A protein surface that mixes acidic, basic, polar and greasy groups poses an awkward chemical problem: a binder has to pay for each polar group it takes out of water, while fitting closely enough to gain from the contact. The target here is a WGR domain-containing protein from Bacteroidota, possibly a single domain of it, and the binder is a 121-residue nanobody.

Target sequence: MDRYRINFVCNKLPDQKTGLSGFKVGENYEGRAFNGLFEINAKWGSGNESKLISKSLFDEYFELVQENQYVKNSA

Starting nanobody: QVQLQESGGGLVQAGGSLRLSCTYSGQTDGLFAMGWFRQAPGKERETVATINLGSGTAQYADAVKGRFTISRDNAKDTVYLEMNSLKPEDTAVYYCASLSAFSPDVIDINWGQGTQVTVSS

Predicted starting complex, target first:
Amino acid sequence: MDRYRINFVCNKLPDQKTGLSGFKVGENYEGRAFNGLFEINAKWGSGNESKLISKSLFDEYFELVQENQYVKNSA
Amino acid sequence: QVQLQESGGGLVQAGGSLRLSCTYSGQTDGLFAMGWFRQAPGKERETVATINLGSGTAQYADAVKGRFTISRDNAKDTVYLEMNSLKPEDTAVYYCASLSAFSPDVIDINWGQGTQVTVSS
């Protein structure tokens, strides 16, 4: 099992030093969770880009939406 | 950002071989690794192989070990995936990706457009 789809909300704007930009507080986003890491599909600039971040960094700025399914068989 | 150009996909019979190529260019600051990923119909994208551009160290998914080889030519800004002993289950769109690190705990992944590999039985 590789990745699980997630929905998350931005609770706090990431510090500029993280390189995580383009988020708005209170808005929902989609991504994936994988072995304790989070793949965020926010598009920066020209668009076909993802970022892979740690759980601790994710939890600092983001929160999973309660209806999301964390653990399922991934195809 | 990094620009990627993939080539080499196609249709091949089971047991056959293909070589994929990916040339990277543009803003390569922080670029430390390249990889090949694949997505079969109805499945999530999965890692196939990665290579560290500095050391040349490669990592492989279990499903492809012994059959696929990732390599680099830093003089040509190109990585390759040699795919041997292909099986129908290797049928997928294959994506080249660049991996860059600009800050702690964040890896930036830039995805290519993908190239179709179809393995007929």

Nothing here is measured: the structures are predictions, and each effect comes from comparing how a model rates the interfaces. Residues are numbered sequentially along each chain, not by an antibody scheme. Every candidate is made from the parent, the best design so far, and all mutations fall in the nanobody's CDR3 loop. The starting design has no reliable docked pose.

## Candidate 1: a longer acid

Q: What does D105E do?

A: It is predicted to be advantageous, and this becomes the parent. A defined complex appears, in which Glu105 rests on the target's Ser54, pairs with its backbone, and hydrogen bonds to Ser54 and Ser56. The extra methylene plausibly brings the carboxylate within reach of these serines.

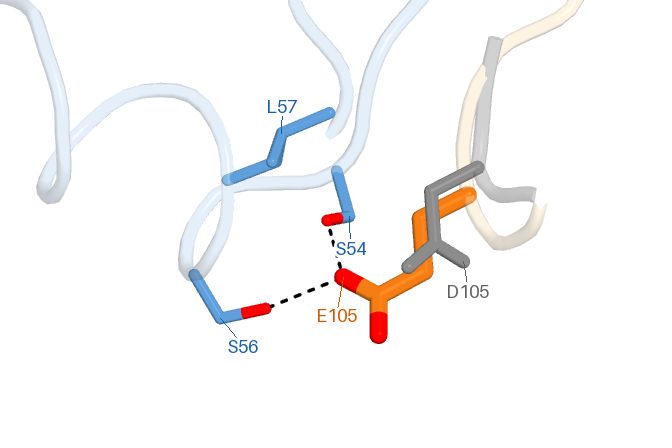
D105E beside Ser54, Ser56 and Leu57, with the old side chain gray, the new one orange and target residues blue. Each close-up shows one of several predicted models, with close polar atoms joined by dashes; only those that persist from model to model count as bonds in the text.

## Candidate 2: two polar side chains

Q: How does S103Q+I109T fare?

A: Predicted binding is much weaker. In the parent, Ser103 only grazes the target's Lys17 and Thr18, while Ile109 makes a backbone hydrogen bond with Ser50. The candidate has no dependable pose, and neither mutation can be blamed alone.

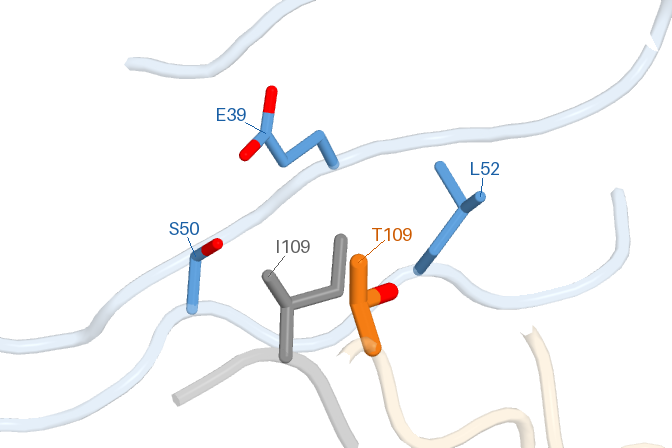
I109T with the target's Glu39, Ser50 and Leu52.

## Candidate 3: acid to amide

Q: What follows from D108Q?

A: Predicted binding is stronger, so Gln108 is carried forward. Asp108 forms a salt bridge with the target's Lys51; glutamine still lies against that lysine and hydrogen bonds to both it and Glu49. An amide, which donates and accepts, may suit these oppositely charged neighbours better than an acid. Elsewhere, the binder's Phe102 settles against Thr18, Gly19 and Lys51, while Glu105 lets go of Ser54.

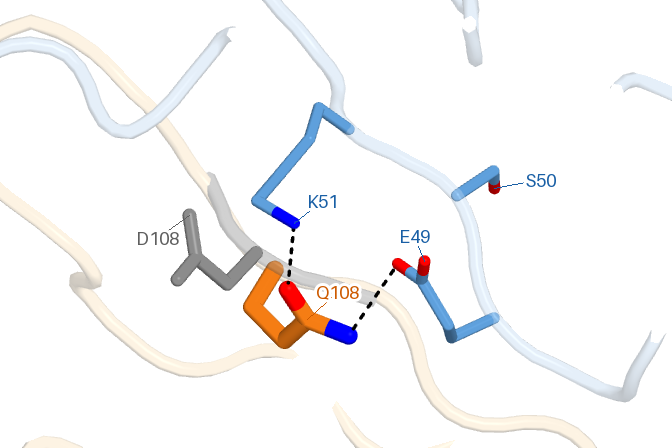
D108Q with the target's Glu49, Ser50 and Lys51.

## Candidate 4: leucine and proline

Q: What about F102L+I109P?

A: The pair is predicted to be severely damaging. The model can no longer place the nanobody, so Phe102's new contacts go, along with Ile109's packing against the target's Glu39 and Leu52 and its backbone bond to Ser50. Proline lacks a backbone NH and could disrupt that pairing, though the leucine may also contribute.

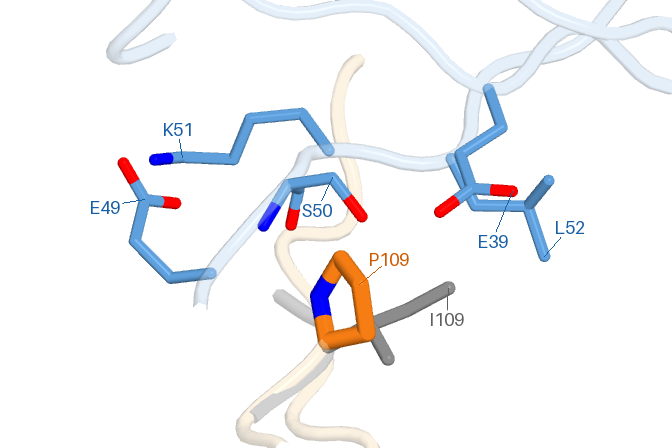
I109P laid onto the earlier design's pose, with the target's Glu39 and Glu49 through Leu52.

## Candidate 5: arginine at 106

Q: What is the effect of V106R?

A: Predicted binding is far weaker, with no credible pose. Val106 nestles against the target's Lys51 and Ile53, a spot that probably suits a compact hydrophobe better than a long cation.

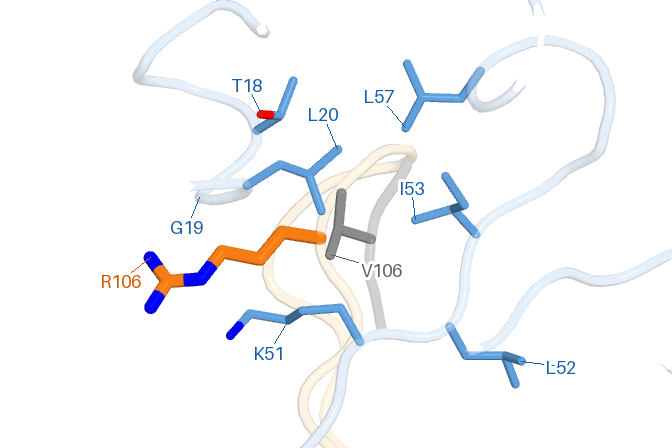
V106R laid onto the earlier design's pose, with target residues including Lys51, Ile53 and Leu57.

## Candidate 6: a ring at 109

Q: How does I109F compare with the parent?

A: It is predicted to be highly damaging. Ile109 sits against the target's Glu39 and Leu52, but phenylalanine yields no convincing complex. A broad, rigid ring may not fit there while the backbone stays paired with Ser50.

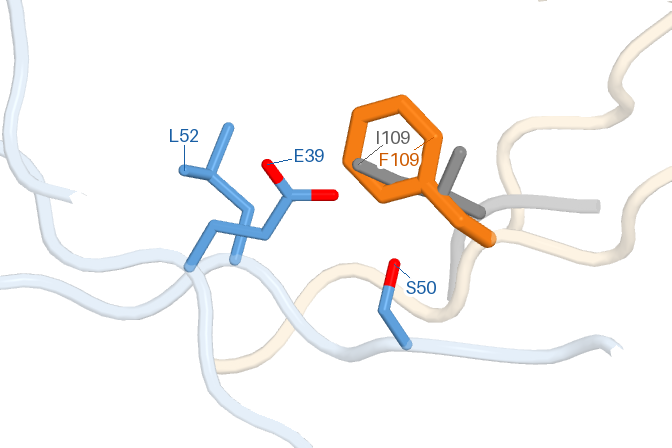
I109F with the target's Glu39, Ser50 and Leu52.

## Candidate 7: serine at 106

Q: What happens with V106S?

A: Predicted binding is much weaker, and no reliable pose remains. Serine is small, so excess bulk cannot explain both losses at this position. More likely, the target's Ile53 and the hydrocarbon stem of Lys51 need valine's nonpolar surface.

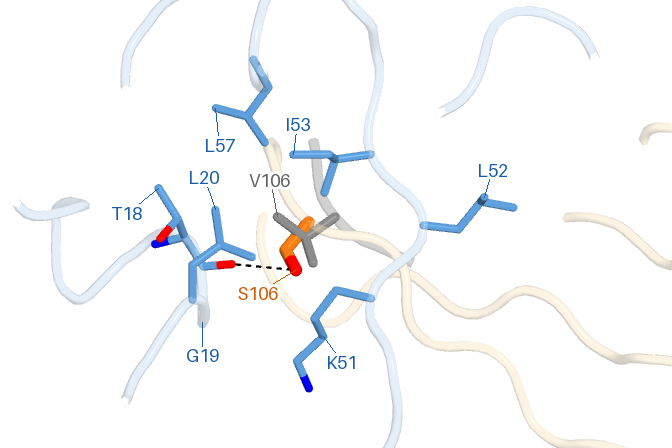
V106S with target residues including Lys51, Ile53 and Leu57.

## Candidate 8: tyrosine at 109

Q: And I109Y?

A: This is predicted to be very damaging. The contacts of Ile109 with the target's Glu39, Ser50 and Leu52 give way to an uncertain pose. Adding a hydroxyl does not rescue the ring, which points to shape as the problem.

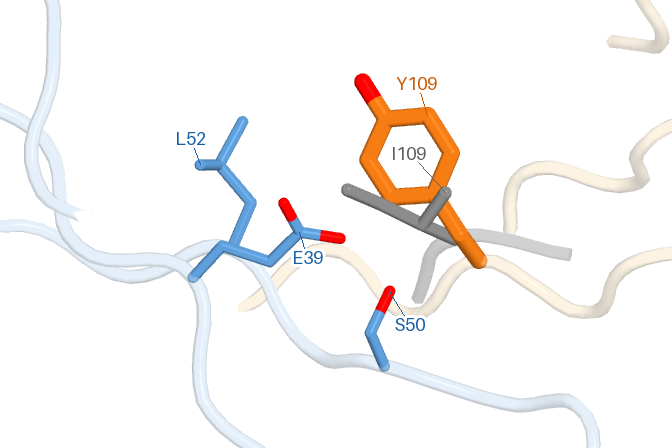
I109Y with the target's Glu39, Ser50 and Leu52.

## Candidate 9: two tyrosines

Q: What does S103Y+N110Y bring?

A: Predicted binding is much stronger, and both mutations enter the parent. Ser103 has no consistent partner, whereas Tyr103 lies against the target's Lys17 and Thr18. Asn110 merely brushes Asn48 and Glu49, whereas Tyr110 packs against Glu49. Meanwhile Glu105 regains Ser54, and Phe102 loses its packing. The rings probably add contact area, but this candidate cannot divide the credit between them.

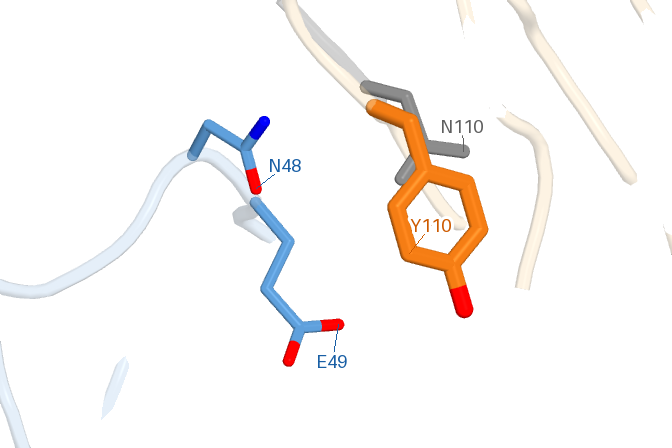
N110Y with the target's Asn48 and Glu49.

## Candidate 10: removing a hydroxyl

Q: Does Y103F change anything?

A: It is predicted to be tolerated, with essentially no change, and the parent keeps tyrosine. Phenylalanine covers the target's Lys17 and Thr18 in the same way, suggesting that the hydroxyl adds little.

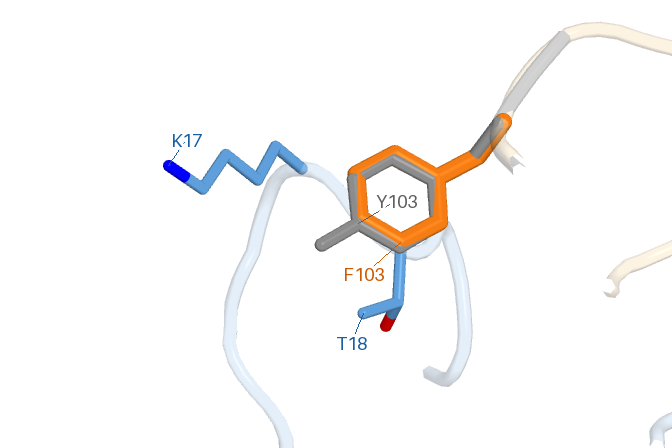
Y103F with the target's Lys17 and Thr18.

## Candidate 11: lysine at 109

Q: Where does I109K lead?

A: It is predicted to be advantageous and joins the parent. Lysine keeps isoleucine's backbone bond to the target's Ser50, lays its stem on Leu52 and forms a salt bridge with Glu39. These gains seem to outweigh the like charge of nearby Arg3.

The nanobody's framework adjusts too. Its Glu44 gains a salt bridge to the target's Arg5 but stops packing against Arg32, and its Arg45 pairs with Glu39 while nearing Arg32. Its Trp111 gives up a hydrogen bond to Ser50.

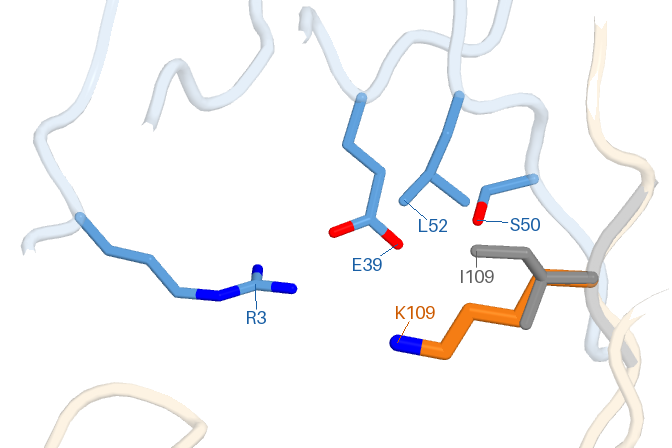
I109K with the target's Arg3, Glu39, Ser50 and Leu52.

## Candidate 12: arginine at 107

Q: How does I107R turn out?

A: Predicted binding is far weaker, and the pose becomes unreliable. Ile107 both pairs with the backbone of the target's Leu52 and packs against it. Arginine is likely too long and polar for this close fit.

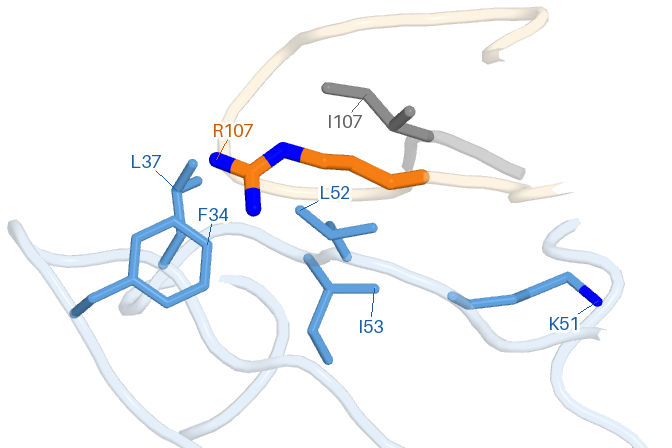
I107R laid onto the earlier design's pose, with target residues including Phe34, Leu37 and Leu52.

## Candidate 13: asparagine at 103

Q: What comes of Y103N?

A: It is predicted to be damaging. Where tyrosine covers the target's Lys17 and Thr18, asparagine only skims Lys17. The binder's Glu105 also loses its hydrogen bonds to Ser54, though it gains contact with Leu57. Since phenylalanine is tolerated, the ring appears to be what matters.

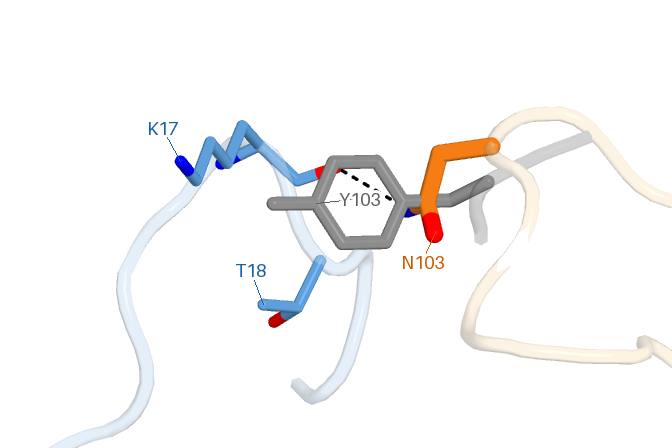
Y103N with the target's Lys17 and Thr18.

## Candidate 14: reversing a charge

Q: What does E105K do?

A: Predicted binding is much weaker, with no trustworthy pose. Glu105 can accept hydrogen bonds from the target's Ser54 and Ser56, which lysine's charged tip cannot. Because the starting aspartate also lacks a pose, both reach and chemistry probably count.

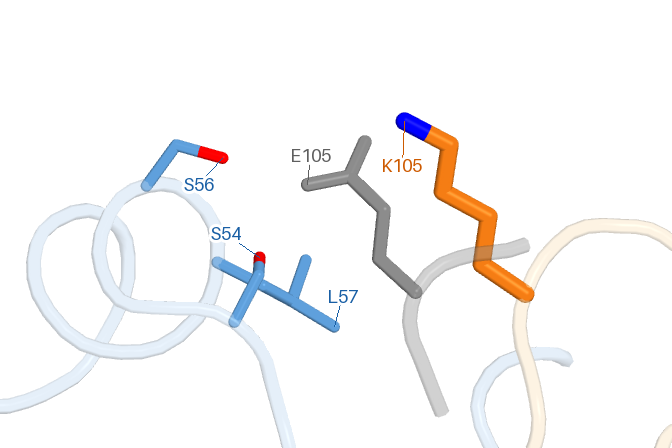
E105K laid onto the earlier design's pose, with the target's Ser54, Ser56 and Leu57.

## Candidate 15: a ring at 107

Q: How does I107F fare?

A: It is predicted to be strongly damaging. Phenylalanine retains isoleucine's backbone bond and packing with the target's Leu52, so local contacts do not explain the loss. Farther off, the binder's Arg45 loses its salt bridge to Glu39 and Phe102 returns to Thr18, Gly19 and Lys51, hinting that the larger side chain shifts the docking.

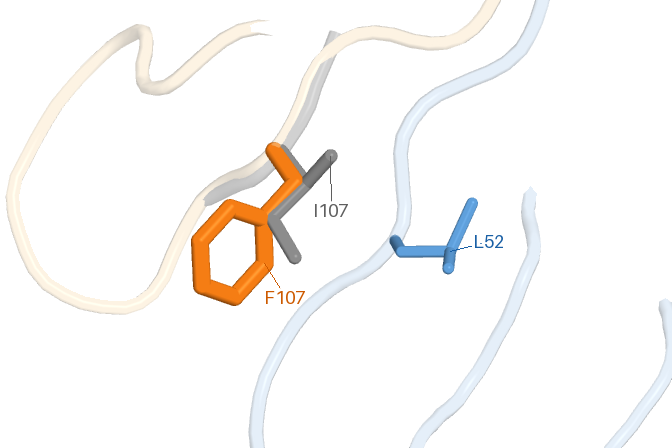
I107F with the target's Leu52.

## Candidate 16: leucine at 109

Q: What about K109L?

A: Predicted binding is weaker. Leucine keeps the backbone bond to the target's Ser50 and avoids the charge clash with Arg3, but loses the Glu39 salt bridge and the packing on Leu52. The binder's Trp111 also trades hydrogen bonds with Asn48 for one with Ser50. This supports the idea that lysine's reach and charge are worth their cost.

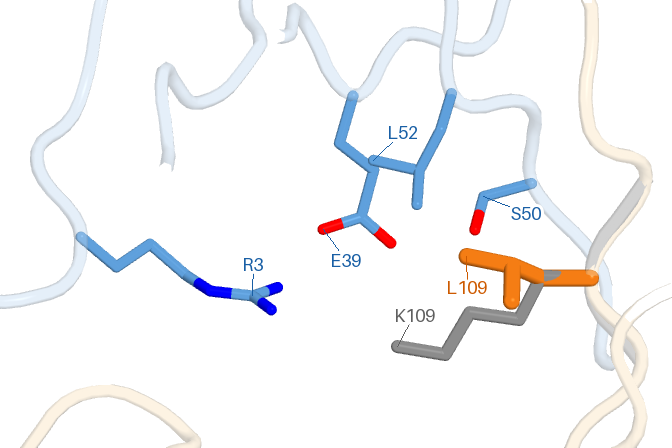
K109L with the target's Arg3, Glu39, Ser50 and Leu52.

## Candidate 17: arginine and serine

Q: What is the result of Y103R+K109S?

A: The combination is predicted to be severely damaging, leaving no dependable pose. It removes both the ring against the target's Lys17 and Thr18 and the lysine that reaches Glu39 and Leu52. Either loss could contribute.

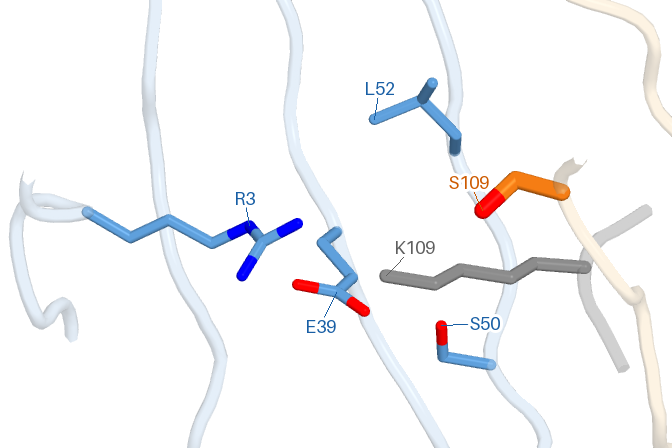
K109S with the target's Arg3, Glu39, Ser50 and Leu52.

## The best design and what the target favors

The best design is candidate 11, which carries S103Y+D105E+D108Q+I109K+N110Y. Its predicted binding is far stronger than the start's, and its interface is modelled with confidence.

Final nanobody: QVQLQESGGGLVQAGGSLRLSCTYSGQTDGLFAMGWFRQAPGKERETVATINLGSGTAQYADAVKGRFTISRDNAKDTVYLEMNSLKPEDTAVYYCASLSAFYPEVIQKYWGQGTQVTVSS

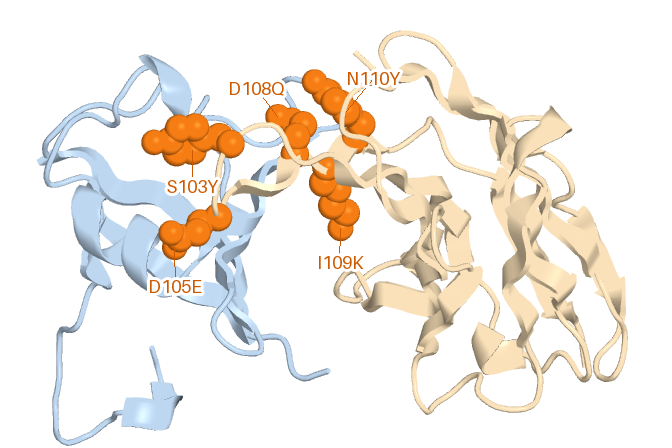
The final complex, with the target pale blue, the binder pale orange and side chains that differ from the start as orange spheres.

The predictions favor a CDR3 that runs along a target strand, with backbone hydrogen bonds from the binder's Glu105, Ile107 and Lys109 to Ser54, Leu52 and Ser50. The framework's Trp111 and Gly112 extend the contact to Asn48, while its Glu44 forms salt bridges with Arg5 and Arg32, and its Arg45 with Glu39.

On the binder, the favored side chains are an aromatic ring at 103 against Lys17 and Thr18, glutamate at 105 for Ser54 and Ser56, and compact branched hydrophobes at 106 and 107 against Lys51, Ile53 and Leu52. Position 108 prefers an amide spanning Glu49 and Lys51, and 109 a lysine that crosses Leu52 to reach Glu39. Tyrosine at 110 covers Glu49, though its own contribution is never isolated.

The predictions argue against a small polar residue at 103 or 106, a positive charge at 105, 106 or 107, and aromatic rings at 107 or 109.